# Editing a minibinder against a bacterial nuclear transport factor 2 family protein

The surface covered by the binder was mostly β-sheet, bordered by loops and a helix, on a bacterial nuclear transport factor 2 family protein. The starting design, an 81-residue minibinder, laid its second and third helices across that sheet and ran a short strand along its edge.

Target sequence: MPPPKDAVAPLSTGGKEAYKVNLDEATRLATRHQDTYNGDFERYGDLYAEDYEGYRPGQGTSSGKAEMLALEQRATSACPDRKTKVLRVLAGEGAWFGIEELWEGTNTGGDEMFGSPGTKVAVYAFTLYEVKDGRFARAIVWTGRPHPGDGIRG

Starting binder: EEVIDVDSEEEIKEFVDDVIDDVLEAMEENGEDPDSLPPYALEAIMSRIFKMKNFRQAMKFLEQALKKRGIKLEILSLDDD

Predicted complex (target, then binder):
Amino acid sequence: MPPPKDAVAPLSTGGKEAYKVNLDEATRLATRHQDTYNGDFERYGDLYAEDYEGYRPGQGTSSGKAEMLALEQRATSACPDRKTKVLRVLAGEGAWFGIEELWEGTNTGGDEMFGSPGTKVAVYAFTLYEVKDGRFARAIVWTGRPHPGDGIRG
Amino acid sequence: EEVIDVDSEEEIKEFVDDVIDDVLEAMEENGEDPDSLPPYALEAIMSRIFKMKNFRQAMKFLEQALKKRGIKLEILSLDDD
């Protein structure tokens, strides 16, 4: 593959004509995220850039695409009925958008990272996604504490 | 455990307003225009609001508070009717 263009610009280059994610596009991406996660998980990684980096401010930690997918695979094994539902979509003036979502699952797989075996977990999350070439290149992720949430993802 | 226990509707609204004002003030001190929120500013807001026990309602007030201040951020709720 040819190298990327010279001076791969920061997301803020160009301002006016720079790519931005308007609300319609943010909604389309959020819906694709939800539907792929819920019904076509083998393609979930396709939504993410190969150099993806997710940052969790509450823990001060970062993870790449492979680590993120491994966690979601672990969640899938623990909670085969897991689903996410996008509750809100946010769009600003840049190449980013935000989603608020409710993740639910039942820990029938018994992985105690997701609570006592057999228990139901509901977790609210908020994610800011930075988009590059139609894929999620970076994210800032917040996940809430479950209620009666004894299962915590992260 | 970091949970911010603010329960009344009025207290939630005041907390959200205070968080937004703190972040906007910091942006202005750094010479940045608060006309729209860059990701780092929204990150600062979300880091406070997400710790609230009633953060779902805080998100509702966040939308209202940003609109009141003329900040360009479009929000669409996809909740079921």

Nothing was measured experimentally: the structures and binding effects were all computational predictions. Each mutant was built on the incumbent, the best design up to that point, and compared with it. All edits were to the binder.

## p.Pro39Asp + p.Arg56Tyr

Predicted affinity was lower for this mutant. In binder helix 3, Arg56 had formed a salt bridge with target Glu100 and rested against Leu87 and Tyr124; tyrosine kept only Tyr124. In helix 2, Asp39 retained proline's contact with target Trp96 and added Leu11. Losing an ion pair or placing a charge among hydrophobic groups could each have contributed.

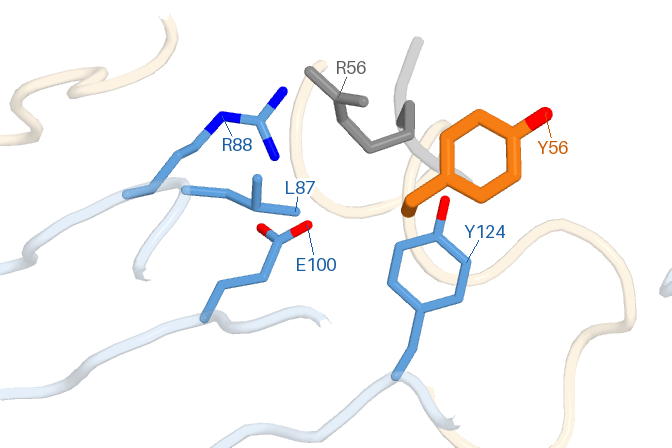
The p.Arg56Tyr edit beside target Leu87, Arg88, Glu100 and Tyr124, with the old side chain gray, the new one orange and target residues blue. Dashes in these pictures mark polar contacts in a single prediction; the text counts only contacts that most of the models share.

## p.Leu37Met + p.Leu73Pro

This pair was predicted to weaken binding. Leu73, just before the binder's strand, had packed against target Leu90 and Trp96, whereas proline only grazed Leu90, Ala91 and Gly92. Binder Glu74 also lost target Leu23. Loop position 37 had little contact to lose, so poorer hydrophobic packing at 73 seemed the likelier cause.

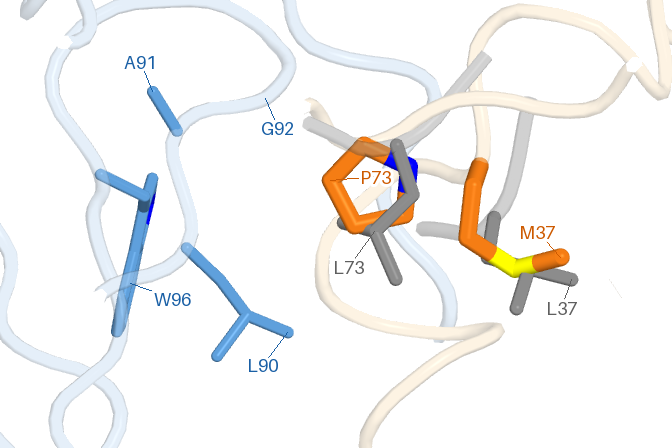
The p.Leu73Pro and p.Leu37Met edits with target Leu90, Ala91, Gly92 and Trp96.

## p.Phe50Leu + p.Ser77Asp

The mutant scored below the incumbent. Phe50 in helix 2 had spread across target Ala125, Phe126, Trp142, Thr143 and Gly144. Leucine reached Tyr124, Phe126 and Trp142 but let go of the rest. On the binder's strand, Asp77 gained a salt bridge to target Arg88, which apparently did not offset the missing ring.

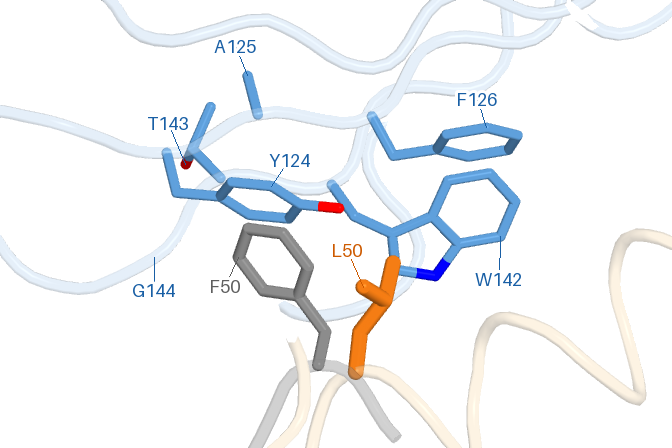
The p.Phe50Leu edit among target Tyr124, Ala125, Phe126, Trp142, Thr143 and Gly144.

## p.Ser47Asp + p.Leu73Ile + p.Ser77Asp

Predicted affinity increased, and this mutant became the incumbent. Asp47 in helix 2 preserved serine's hydrogen bond to target Trp142. Ile73 held Leu90 but released Trp96, and Asp77 settled against Arg88, which serine had only brushed.

Binder Leu76 also reached target Thr27, and binder Asp79 gained a backbone hydrogen bond to Leu87, although binder Arg56 lost its bridge to Glu100. Better strand pairing may have helped, but no single edit could be credited.

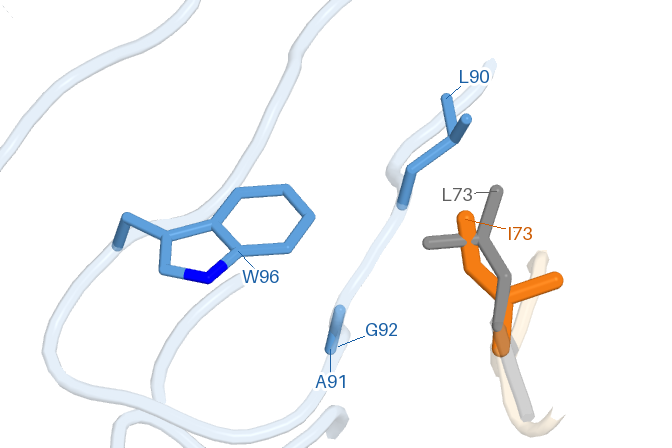
The p.Leu73Ile edit near target Leu90, Ala91, Gly92 and Trp96.

## p.Met59Asp + p.Leu78Gln

Predicted affinity decreased sharply. Met59 in helix 3 had lain against target Tyr124 and Phe126. Aspartate bonded to Arg88 and Tyr124, but left Phe126 and sat near the like-charged Glu100. Just past the binder's strand, Gln78 kept its backbone bond to target Leu87 while losing leucine's contact with Val89. The new polar interactions probably could not repay the lost hydrophobic burial.

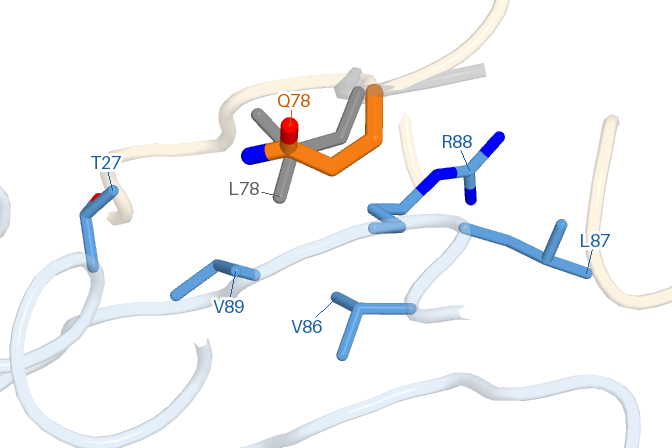
The p.Leu78Gln edit beside target Val86, Leu87, Arg88 and Val89.

## p.Glu74Ser + p.Ile75Glu

These strand edits were predicted to weaken binding greatly. Ser74 reproduced glutamate's contact with target Leu23 and its backbone bond to Ala91. Glu75, however, only skimmed Leu90, where isoleucine had packed. That suggested a charged side chain was a poor substitute at 75.

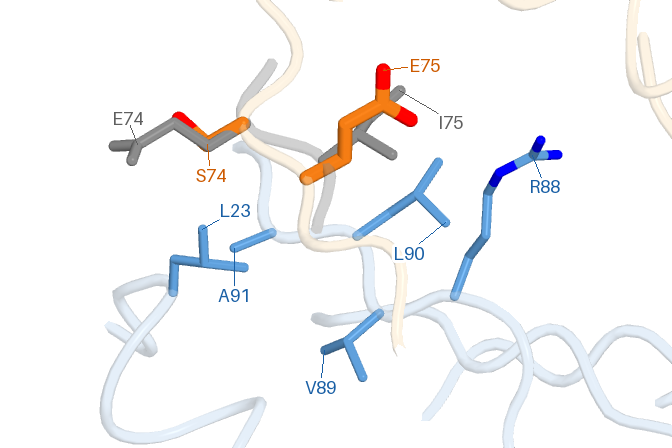
The p.Glu74Ser and p.Ile75Glu edits along target Leu23, Val89, Leu90 and Ala91.

## p.Met52Asp + p.Asp79Ile

This mutant scored far below the incumbent. In the binder's tail, Asp79 had made a salt bridge with target Lys85 and a backbone bond to Leu87. Isoleucine lost both and merely leaned on Leu87, plausibly loosening that end. Loop position 52 had no stable target contact either way, though an effect on the binder's fold remained possible.

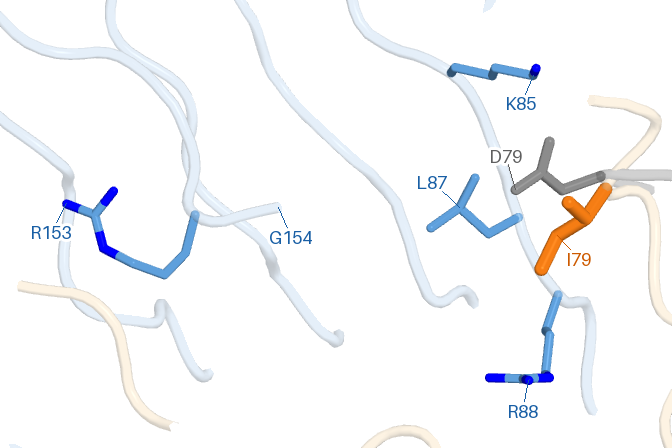
The p.Asp79Ile edit near target Lys85, Leu87 and Arg88.

## p.Phe50Leu + p.Phe55Ile + p.Glu74Ala

Predicted affinity was much lower. Leu50 kept target Phe126 and Trp142 but gave up Tyr124, Thr143 and Gly144. In helix 3, Ile55 retained Tyr124 and lost Gly144. Ala74 preserved glutamate's contacts, so the likelier problem was that smaller aliphatic groups covered less of the sheet than the rings had.

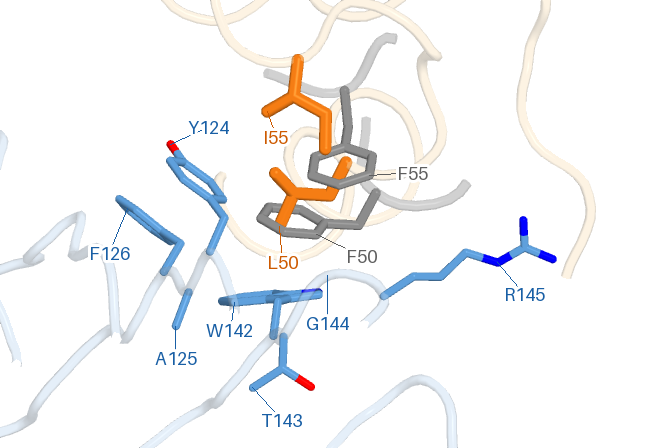
The p.Phe50Leu and p.Phe55Ile edits over target Tyr124, Phe126, Trp142, Thr143 and Gly144.

## p.Pro39Val + p.Arg56Ile

Here predicted affinity decreased. Val39 still met target Trp96, but Ile56 lay against Arg88 instead of Tyr124. The whole binder shifted, with its Phe55 leaving target Gly144 and its Met59 leaving Tyr124. Helix 3 seemed less well seated, though either edit could have moved it.

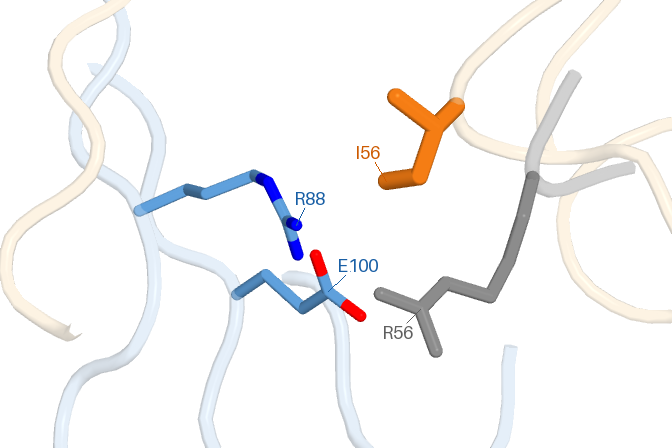
The p.Arg56Ile edit near target Arg88 and Glu100, with the old binder laid onto the new pose.

## p.Glu43Leu + p.Asp47Phe

The result scored well below the incumbent. In helix 2, Leu43 kept target Ile140 and exchanged Trp142 for Phe126. Phe47 touched Trp142 but could not form aspartate's hydrogen bond. The binder moved, and its Met46 lost Trp142 while its Phe50 lost Thr143 and Gly144. Added hydrophobic bulk had apparently disturbed the existing fit.

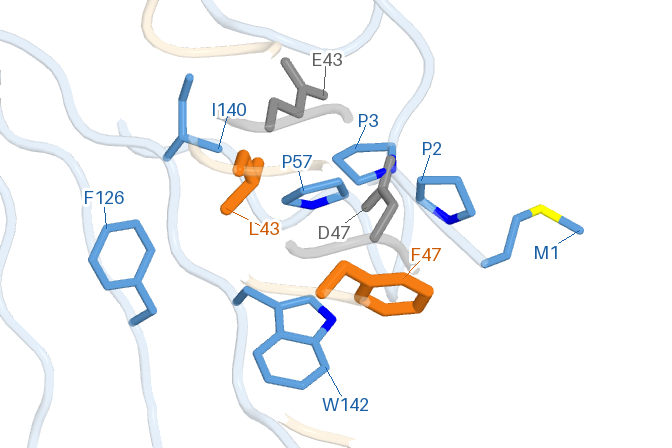
The p.Glu43Leu and p.Asp47Phe edits beside target Pro57, Phe126, Ile140 and Trp142.

## p.Val3Thr + p.Phe55Trp + p.Met59Trp

Predicted affinity was essentially unchanged, and the incumbent stayed. Trp55 spread over target Glu100, Tyr124, Ala125 and Phe126. Trp59 reached Arg88, Leu90 and Phe126 and hydrogen-bonded to Glu100. Meanwhile, binder Phe50 lost Tyr124 and Phe126, so the larger rings may simply have taken over a neighbor's surface. Position 3 went from grazing target Arg145 to no lasting contact.

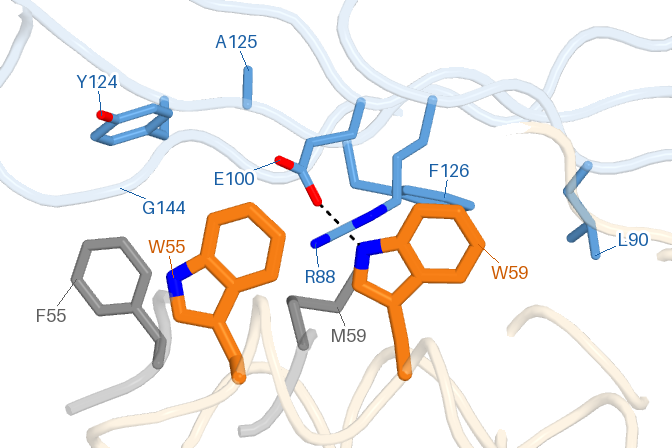
The p.Met59Trp and p.Phe55Trp edits among target Arg88, Leu90, Glu100, Tyr124 and Phe126.

## p.Leu37Ser + p.Asp47Pro + p.Asp79Ala

Together these were predicted to weaken binding substantially. Pro47 replaced the hydrogen bond to target Trp142 with simple contact and may have strained helix 2. Ala79 kept the backbone bond to Leu87 but lost the Lys85 salt bridge, hinting that the charge itself mattered. Ser37, like leucine, stayed peripheral.

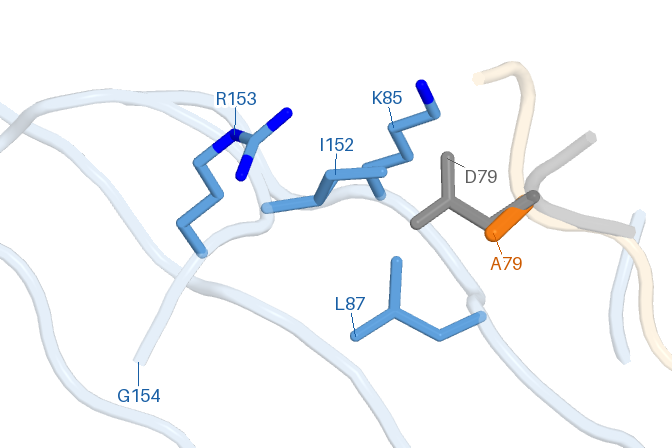
The p.Asp79Ala edit near target Lys85 and Leu87.

## p.Asp47Leu + p.Asp79Tyr

Predicted affinity was far lower. Leu47 hardly reached target Trp142, while Tyr79 lay along Lys85, Val86 and Leu87 without the salt bridge or backbone bond. Nonpolar contact seemed a poor trade for the aspartates' polar bonds, though their separate shares were unresolved.

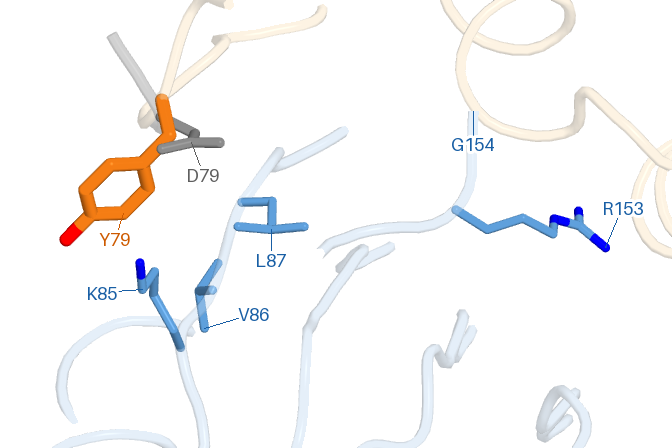
The p.Asp79Tyr edit against target Lys85, Val86 and Leu87.

## p.Asp47Leu + p.Lys60Gln + p.Asp77Arg

This combination fell far below the incumbent in predicted affinity. Leu47 again lacked the bond to target Trp142. Arg77 put a positive charge beside target Arg88, where aspartate had rested, and binder Asp79 lost its backbone bond to Leu87. Repulsion may have pried at the strand. Position 60 in helix 3 only brushed Arg88 as either residue.

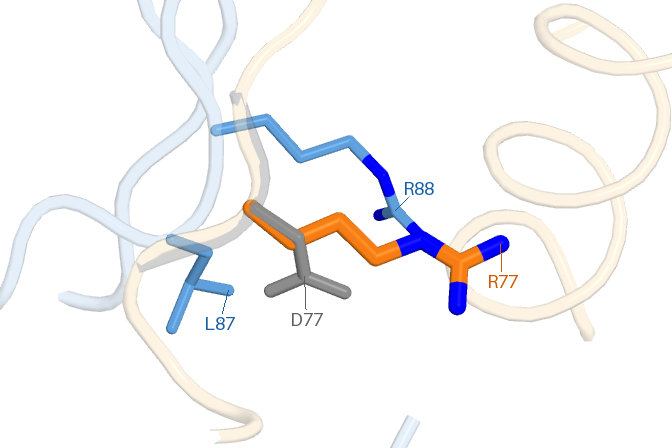
The p.Asp77Arg edit next to target Leu87 and Arg88.

## p.Tyr40Leu + p.Phe50Gln + p.Lys53Glu

Binding was predicted to weaken. Gln50 kept target Trp142 and hydrogen-bonded to the Thr143 backbone, but abandoned Tyr124, Phe126 and Gly144. Binder positions 40 and 53 had no consistent target contact before or after, which made the lost ring the leading suspect.

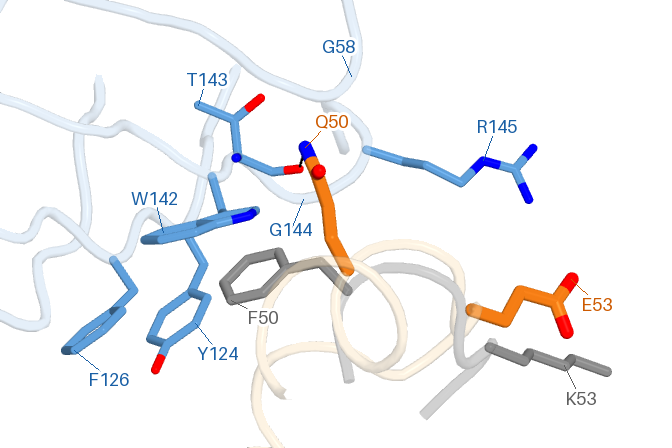
The p.Phe50Gln and p.Lys53Glu edits with target Tyr124, Phe126, Trp142, Thr143 and Gly144.

## p.Ser36Ile + p.Glu43Ala

Predicted affinity was higher, making this mutant the incumbent. In the loop before helix 2, Ile36 packed against target Glu93, which serine had scarcely touched in the previous incumbent. Ala43 kept Trp142 and released Ile140. Extra loop contact, removal of a charge from a hydrophobic patch, or both could have explained the gain.

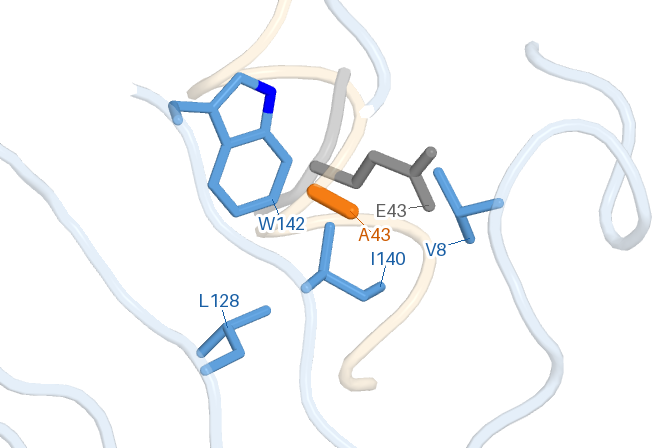
The p.Glu43Ala edit near target Val8, Leu128, Ile140 and Trp142.

## The best design

That last mutant was the best overall. It carried p.Ser36Ile + p.Glu43Ala + p.Ser47Asp + p.Leu73Ile + p.Ser77Asp, scored above the starting design and had a confidently predicted interface.

Final binder: EEVIDVDSEEEIKEFVDDVIDDVLEAMEENGEDPDILPPYALAAIMDRIFKMKNFRQAMKFLEQALKKRGIKIEILDLDDD

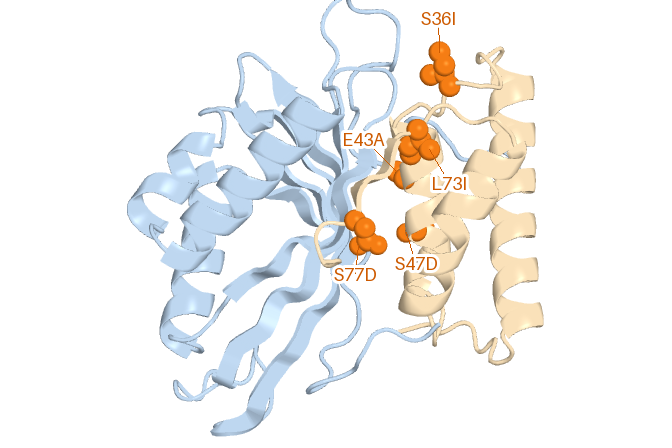
The final complex, with the target pale blue, the binder pale orange and side chains that differ from the start as orange spheres.

## What the predictions favored on this target

Because edits always came in groups, each preference below was an inference.

On the sheet, the predictions favored hydrophobic coverage of target Trp96, Tyr124, Phe126 and Trp142, supplied by binder Pro39, Leu42, Met46, Phe50, Phe55 and Met59. Every mutant replacing Phe50 or Arg56 scored lower, and tryptophans at 55 and 59 brought no net gain. The best design paired a small alanine at 43 with isoleucine at 36. Position 47 fared best as a small polar residue, although its hydrogen bond to Trp142 was not evident in the final model.

Along the edge, they favored backbone pairing of binder residues 74, 76, 78 and 79 with target Ala91, Val89 and Leu87, supported by aliphatic side chains at 73, 75, 76 and 78. Acidic residues suited the basic groups nearby: binder Glu63 and Asp77 at target Arg88, and binder Asp79 at Lys85.

The changes to avoid, by these predictions, were hydrophobic replacements at binder positions 47 and 79, proline at 73, acids at 59 or 75, glutamine at 78, and a positive charge at 77.